The surface that the binder covers is built from helices and mixes acidic side chains with a lysine and several aliphatic and aromatic residues. It belongs to a lysozyme inhibitor LprI N-terminal domain-containing protein from the bacterial candidate phyla, and the sequence used may be a single domain of that protein.

Target sequence: MGWWALPLVLVGFWGITQLDLDCAHKSRSRAQLDRILLAEIETAEDFAQAALGEALGGCLKGADPERCRTETRQRFGTAWTKQKAQIEEKYRRILEEFEVRCRASLT

The binder is a nanobody of 122 residues, numbered sequentially along the chain rather than by an antibody scheme.

Starting sequence: QVQLQESGGGLVQAGDSLRLSCTTSGSSFSRYDFGWFRQAPGEEREFGASINMFGVTNYADSVKGRFTISRDNAKNTVYLQMNSLKAEDTAVYYCAATRMSSLDSESSYQYWGQGTQVTVSS

Computed backbone of the complex, before any changes:
């Protein structure tokens, strides 16, 4: 499947290193994580839509362009669902580690 | 921010067809995944169908082969074509939208319409 995820990995790494998660302000920290998650998803959407458009254009050269378009949309849609779930899981783990750390600091 | 409005519900006879529409207002229709859910009286809301932003669809077993979800990005509208309706399809039908995954789980959906009643008489 397409490698449009490479810019997403760089964006996600950069966004994570800019996080200031603070146990004294859990609600604000969760809101910051939510903003970063959404931004990562939006970036991934942009790259996925651009990559799909390019792949669909390539279908015009094939013997059966309509079948090519249908199969291409299925491949991208399946890969996109997996990629989005991976982004969400990364965010879920960051939040979980933050909450564990905050509980440990109280003891 | 997106607002959803269902239409097309009503009273029909068993075996009839009905098409529901879900029109959106607000930004970025093409970036959302959509689902149709339904809730019969006294029951929990259940998944019916979903469509992601690339047009890939999924259906609950109870409606597969009879219902078809589709989207028209130019009209900012999601449709649910319901064929061969049965009395057990009687429910309030809800359109929902999300940026998240797990499209068969109502907890994944961020925005919901008010619902439209579908009643199928025997």
């Amino acid at each position: 499947m397409g490698w449009w995820a490479l810019p997403l990995v760089l964006v996600g790494f950069w966004g994570i290193t800019q996080l200031d998660l603070d146990c004294a302000h859990k609600s604000r920290s969760r809101a910051q994580l939510d903003r970063i998650l959404l931004a990562e998803i939006e970036t991934a959407e942009d790259f996925a839509q651009a990559a799909l458009g390019e792949a669909l254009g390539g279908c015009l050269k094939g013997a059966d362009p309509e079948r090519c378009r249908t199969e291409t949309r299925q491949r991208f849609g399946t890969a996109w669902t997996k990629q989005k779930a991976q982004i969400e899981e990364k965010y879920r783990r960051i939040l979980e580690e933050f909450e564990v750390r905050c509980r440990a600091s109280l003891t | 921010q997106v607002q959803l409005q269902e239409s097309g519900g009503g009273l029909v006879q068993a075996g009839d067809s009905l098409r529901l529409s879900c029109t959106t207002s607000g930004s970025s229709f093409s970036r959302y995944d959509f689902g149709w859910f339904r809730q019969a009286p006294g029951e929990e809301r259940e998944f019916g169908a979903s469509i992601n932003m690339f047009g890939v669809t999924n259906y609950a077993d109870s409606v597969k082969g009879r219902f078809t979800i589709s989207r028209d990005n130019a009209k900012n509208t999601v449709y649910l074509q319901m064929n061969s309706l049965k009395a057990e399809d009687t429910a309030v039908y809800y359109c929902a939208a999300t940026r998240m995954s797990s499209l068969d789980s109502e907890s994944s959906y961020q925005y919901w319409g008010q619902g439209t009643q579908v009643t199928v008489s025997s």

Nothing here is measured in a laboratory: every structure and outcome is computed. Each step edits the baseline, meaning the best design so far, and is judged against it. At the outset the nanobody meets the target through Arg31 and Asp33 in CDR1, Asn52, Met53, Phe54 and Val56 in CDR2, and Arg99, Met100 and Ser101 in CDR3.

The first step changes aspartate 33 to alanine in CDR1, and according to the prediction the variant binds far worse than the baseline. Asp33 forms a salt bridge with the target's Lys84, which a methyl side chain cannot do. The variant cannot be placed on the target with confidence, suggesting that this charge pair helps to position the whole nanobody. The aspartate stays.

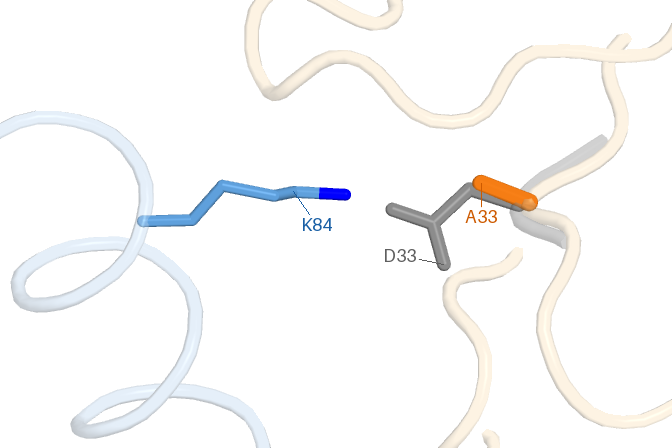
Aspartate 33 to alanine beside the target's Lys84, with the old side chain in gray, the new one in orange and the target in blue. Only one of the repeated predictions is pictured each time, with dashes for its possible hydrogen bonds; the discussion ignores those that don't recur across predictions.

With asparagine 52 to aspartate in CDR2, the predicted grip on the target is looser than before. Asn52 hydrogen-bonds to the backbone of the target's Gly77, whereas the variant has no reliable bound structure. Aspartate has nearly the same shape but is charged and cannot donate a hydrogen bond, either of which could be unwelcome so close to the helix. The edit is dropped.

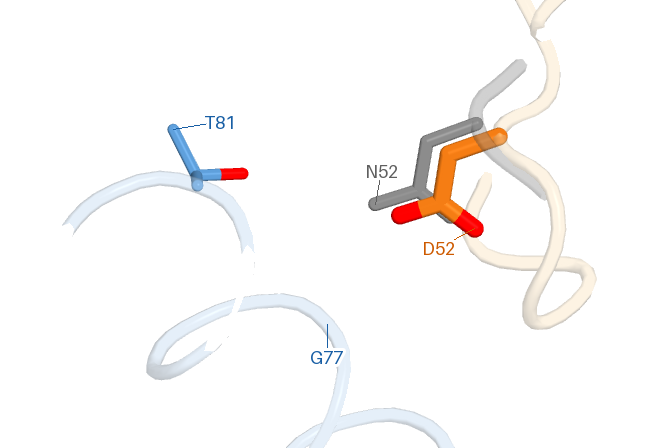
Aspartate replacing asparagine 52, near the target's Gly77 and Thr81.

Editing valine 56 to leucine, also in CDR2, increases the predicted affinity. Val56 lies against the target's Gln74 and Gly77, while the longer leucine rests on Gly77 alone. Glycine leaves the helix open to close approach by a neighbouring side chain, but the contacts do not explain the gain. Leu56 enters the baseline.

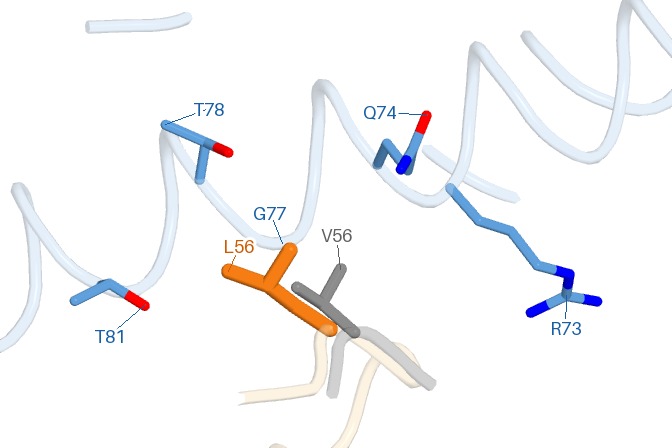
Valine 56 to leucine, with the target's Gln74, Gly77 and Thr78 among the residues drawn.

The next step takes methionine 53 to threonine in CDR2, and the variant is predicted to bind better than the baseline. Met53 lies across the target's Glu45, Gln49 and Trp80. Threonine still presses against Glu45, adds a hydrogen bond to it, and makes a backbone hydrogen bond with Gln49. Elsewhere, the binder's Arg31 settles against the target's Glu42 and its Met100 against Leu37, while its Arg99 gives up a salt bridge with Glu45. A compact hydroxyl-bearing side chain probably suits this partly polar spot better than a long nonpolar one. Thr53 is carried forward.

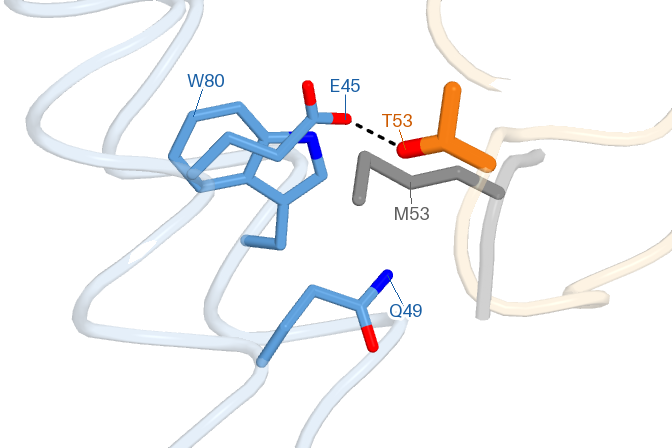
Methionine 53 to threonine among the target's Glu45, Gln49 and Trp80.

After serine 101 to tyrosine in CDR3, the modelled grip is looser. Ser101 hydrogen-bonds to the target's Glu88 through both backbone and side chain. Tyrosine keeps the backbone bond, but its side chain merely leans on the glutamate. The neighbouring Met100 gains a contact with the target's Asp34 while losing its contact with Glu88 and its backbone bond to Lys84, so the ring seems to displace the loop. Serine is retained.

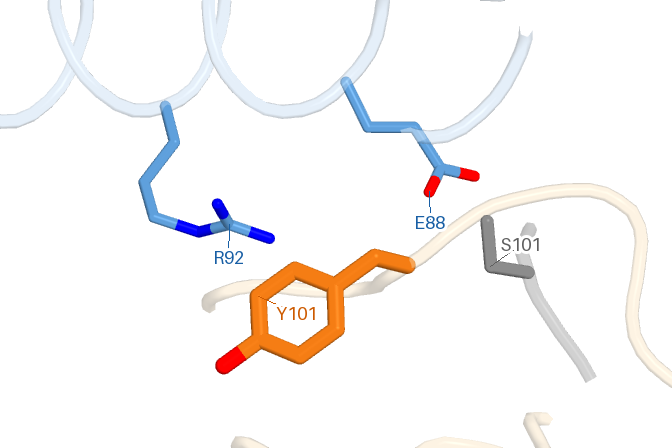
Serine 101 to tyrosine near the target's Glu88 and Arg92, with the old binder laid onto the new pose.

Two edits then come together, arginine 31 to proline in CDR1 and arginine 99 to valine in CDR3, and the computed affinity falls sharply. Pro31 still touches the target's Glu42 but lacks the arginine's salt bridges with Glu45 and Asp46. Val99 keeps the backbone bond to Lys84, exchanges a contact with Leu38 for one with Ile41, and loses the salt bridge with Glu42. New contacts from the binder's Ser30, Thr53 and Ser101, to Glu45, Trp80 and Ala85 respectively, do not compensate. Removing two positive charges from an acidic patch is the likely cause, although the loss cannot be divided between the edits. Neither is kept.

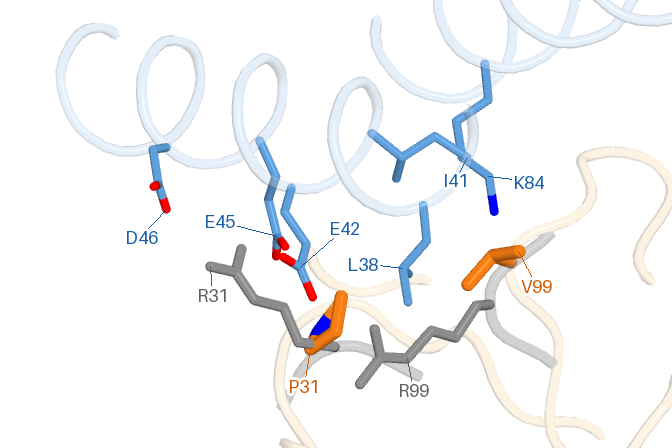
Arginine 31 to proline and arginine 99 to valine, with target residues including Glu42, Glu45, Asp46 and Lys84.

For leucine 56 to threonine in CDR2, the prediction is that the variant binds about as well as the baseline. Leucine sits against the target's Gly77, whereas the shorter, more polar threonine only grazes it. This contact therefore appears dispensable, and hydrophobic bulk alone is unlikely to account for leucine's advantage over valine. Leu56 remains.

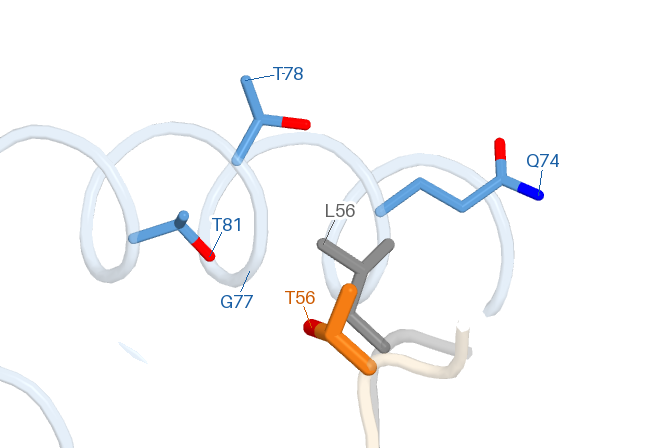
Leucine 56 to threonine, facing the target's Gln74, Gly77, Thr78 and Thr81.

With phenylalanine 54 to tyrosine in CDR2, the expected grip is far looser. Phe54 nestles among the target's Ala48, Gln49, Leu52, Phe76, Gly77 and Trp80, a largely nonpolar pocket. Tyrosine adds only a hydroxyl, yet no dependable arrangement of the complex emerges. The pocket plausibly offers that group neither room nor a hydrogen-bonding partner, and the edit is discarded.

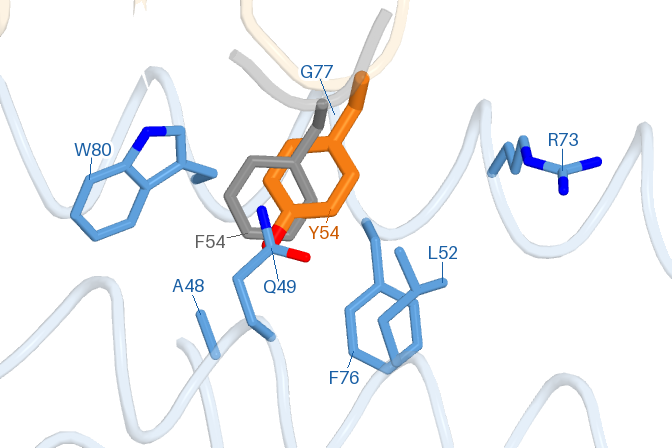
Phenylalanine 54 to tyrosine, with the target's Ala48, Leu52, Phe76 and Trp80 among its surroundings.

Pairing methionine 100 to leucine with serine 102 to glycine, both in CDR3, raises the predicted affinity. Leu100 keeps the methionine's contacts with the target's Leu37 and Glu88 and its backbone bond to Lys84, but no longer reaches Leu38. Position 102 has no persistent contact with the target in either form. The less flexible leucine may seat more readily, or glycine may ease the turn of the loop, but the contacts do not show which edit matters. Both join the baseline.

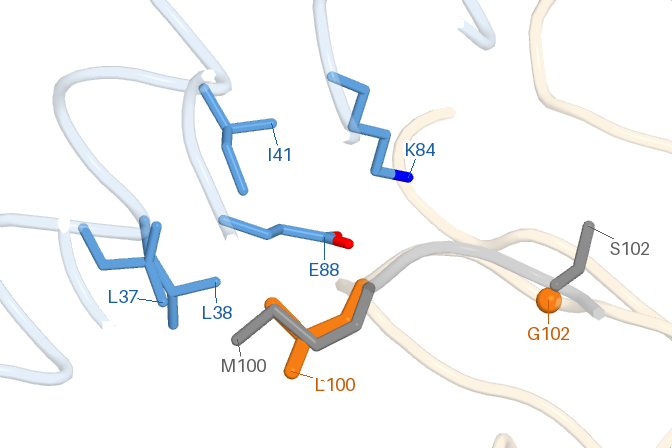
Methionine 100 to leucine and serine 102 to glycine, with the target's Leu37, Leu38, Ile41, Lys84 and Glu88.

The following step combines aspartate 104 to serine with glutamine 110 to aspartate, and the variant is predicted to bind much as the baseline does. Both positions lie in CDR3 and make no lasting contact with the target before or after, so moving a negative charge from one to the other seems to matter little. The baseline is unchanged.

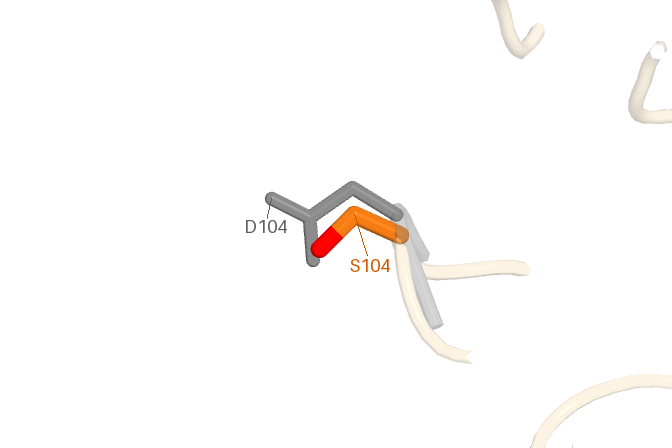
Aspartate 104 to serine, with no target residue close enough to be drawn.

Changing threonine 53 to arginine in CDR2 makes the predicted grip much looser. In the current baseline, Thr53 fits against the target's Glu45, hydrogen-bonds to Glu45 and Trp80, and makes its backbone bond with Gln49. Arginine could in principle pair with the glutamate, but the variant finds no convincing placement. Its long, charged side chain probably fits poorly here, and threonine stays.

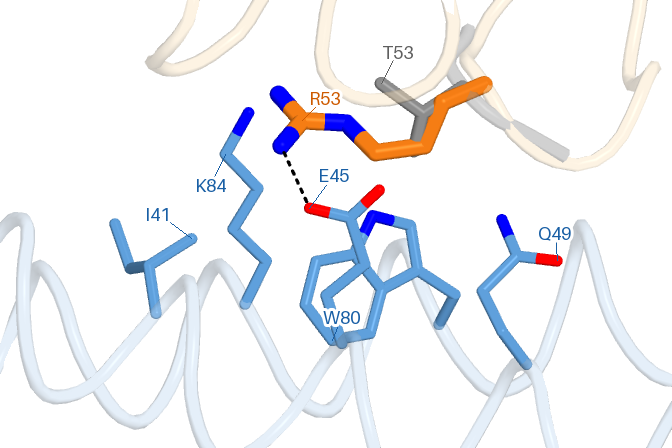
Threonine 53 to arginine, with the target's Ile41, Glu45, Gln49, Trp80 and Lys84.

When glutamine 110 to aspartate is made alone, the computed affinity is essentially maintained. Neither side chain at this CDR3 position engages the target, so the added charge presumably lies too far from the acidic patch to be repelled appreciably. The edit is not adopted.

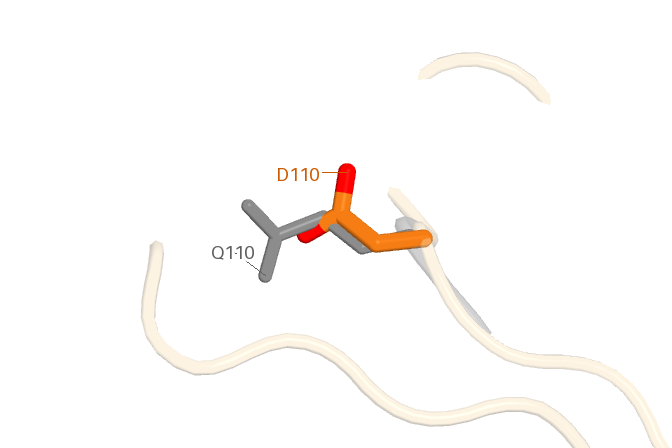
Glutamine 110 to aspartate, without any target residue near enough to show.

Aspartate 104 to serine on its own gives a variant that, by the prediction, binds about the same as the baseline. This CDR3 position also stays clear of the target, and Asp104 is left in place. Together with the preceding step, the result indicates that the combined edit does not conceal a gain cancelled by a loss.

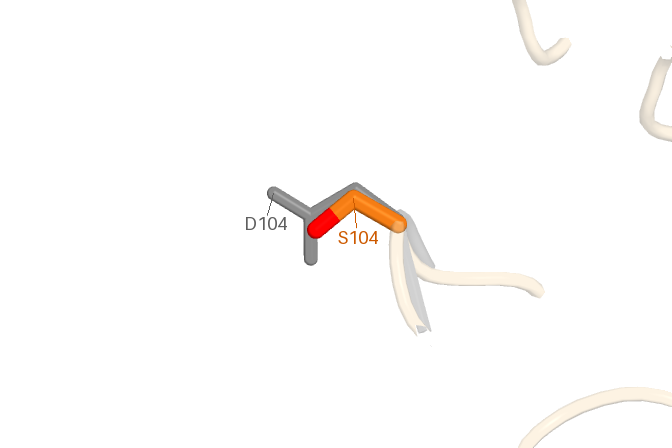
Serine in place of aspartate 104, out of drawing range of any target residue.

With threonine 53 to phenylalanine, the modelled grip is far looser than before. The ring cannot reproduce threonine's side-chain hydrogen bonds to the target's Glu45 and Trp80, and the position of the nanobody becomes uncertain. Since a charged and an aromatic replacement both fare badly, while the slender methionine is tolerated, limited space is a reasonable inference. The baseline keeps Thr53.

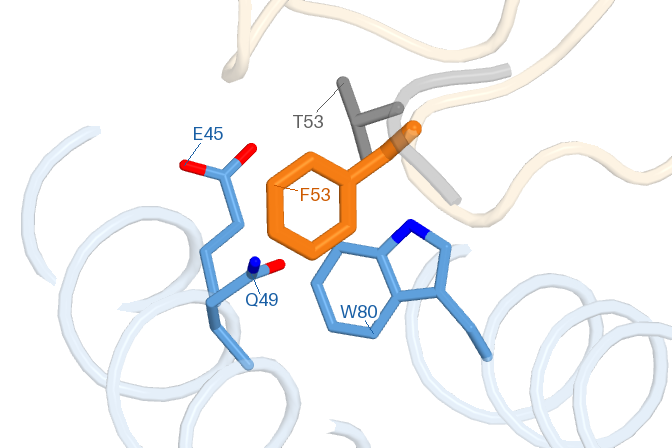
Threonine 53 to phenylalanine beside the target's Glu45, Gln49 and Trp80.

Combining threonine 53 to serine in CDR2 with serine 101 to alanine in CDR3 decreases the predicted affinity. Ser53 preserves the hydrogen bonds to the target's Glu45 and Trp80, but loses the close fit against Glu45 and the backbone bond with Gln49. Ala101 rests on Lys84 and Ala85 and makes neither of the serine's bonds to Glu88. The missing methyl at one site, the missing hydroxyl at the other, or both could be responsible. The pair is set aside.

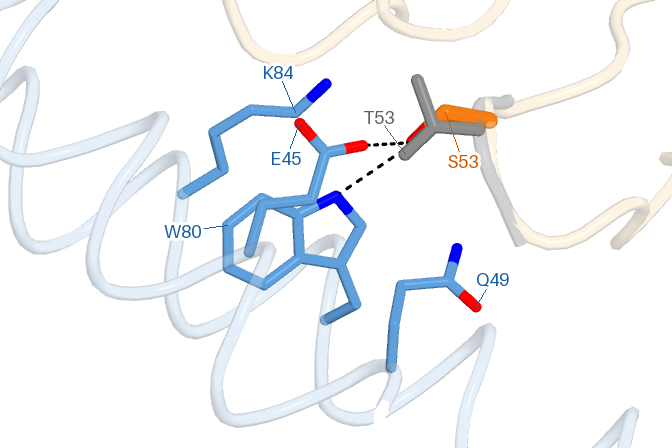
Threonine 53 to serine, shown with the target's Glu45, Gln49, Trp80 and Lys84.

The edit arginine 31 to asparagine in CDR1 yields a variant predicted to bind worse than the baseline. Arg31 lies along the target's Glu42 and forms salt bridges with Glu45 and Asp46, whereas the short, neutral asparagine only brushes Glu45. Made alone, this edit supports the view that reach and positive charge are useful here. Arginine is kept.

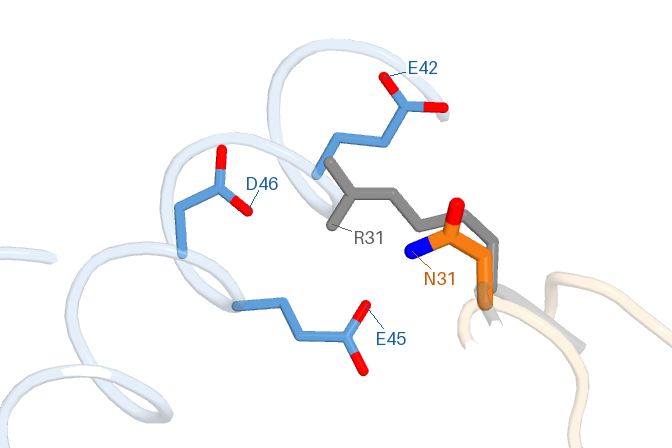
Arginine 31 to asparagine opposite the target's Glu42, Glu45 and Asp46.

Under phenylalanine 54 to valine in CDR2 together with leucine 100 to glycine in CDR3, the predicted grip loosens greatly. Valine is too short to fill the space that the ring occupies between the target's Leu52, Phe76 and Trp80, and glycine has no side chain to lay against Leu37 and Glu88. No trustworthy bound structure results. Lost hydrophobic contact is a likely cause, though the two sites cannot be separated, and neither edit is retained.

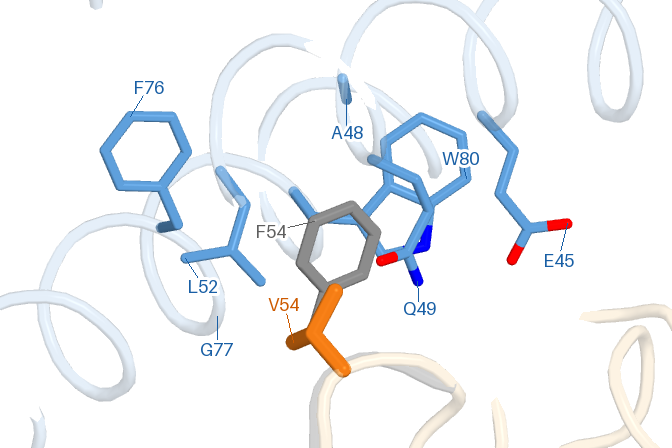
Phenylalanine 54 to valine near the target's Leu52, Phe76 and Trp80, with the variant laid onto the earlier design's pose.

Editing phenylalanine 54 to tryptophan lowers the computed affinity. Trp54 keeps all of the phenylalanine's partners and also touches and hydrogen-bonds to the target's Glu45. The adjacent Thr53, however, loses its snug contact with Glu45 and its hydrogen bond to Trp80. The larger ring appears to be accommodated at its neighbour's expense, so the extra contacts bring no net benefit. Phe54 stays.

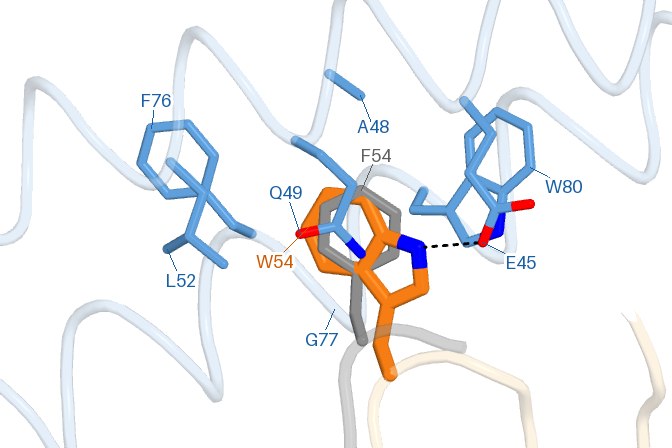
Phenylalanine 54 to tryptophan, with target residues including Glu45, Gln49, Leu52, Phe76 and Trp80.

The best design overall therefore carries valine 56 to leucine, methionine 53 to threonine, methionine 100 to leucine and serine 102 to glycine. It is predicted to bind far better than the starting nanobody, and its interface is modelled with confidence.

Final sequence: QVQLQESGGGLVQAGDSLRLSCTTSGSSFSRYDFGWFRQAPGEEREFGASINTFGLTNYADSVKGRFTISRDNAKNTVYLQMNSLKAEDTAVYYCAATRLSGLDSESSYQYWGQGTQVTVSS

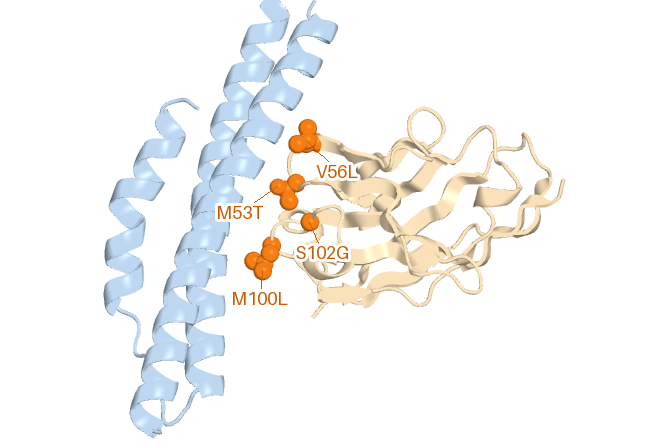
The whole final complex, with the target in pale blue, the binder in pale orange and the side chains that differ from the start as orange spheres.

Against this target, the predictions favor a closely fitted hydrophobic centre supported by complementary charges. Binder position 54 is best served by phenylalanine in the pocket around the target's Leu52, Phe76 and Trp80, and position 53 by threonine, which is compact and bonds to Glu45 and Trp80. Arginine at 31, and probably at 99, suits the acidic patch of Glu42, Glu45 and Asp46, while aspartate at 33 answers Lys84. In CDR3, leucine at 100, tested together with glycine at 102, covers the target's Leu37, and serine at 101 bonds to Glu88. Position 56 does about equally well with leucine or threonine, and the edits tried at 104 and 110 make little difference. The predictions argue against removing the salt bridges, placing aspartate at 52, putting bulky side chains at 53 or 101, enlarging the ring at 54, and shrinking 54 and 100 together.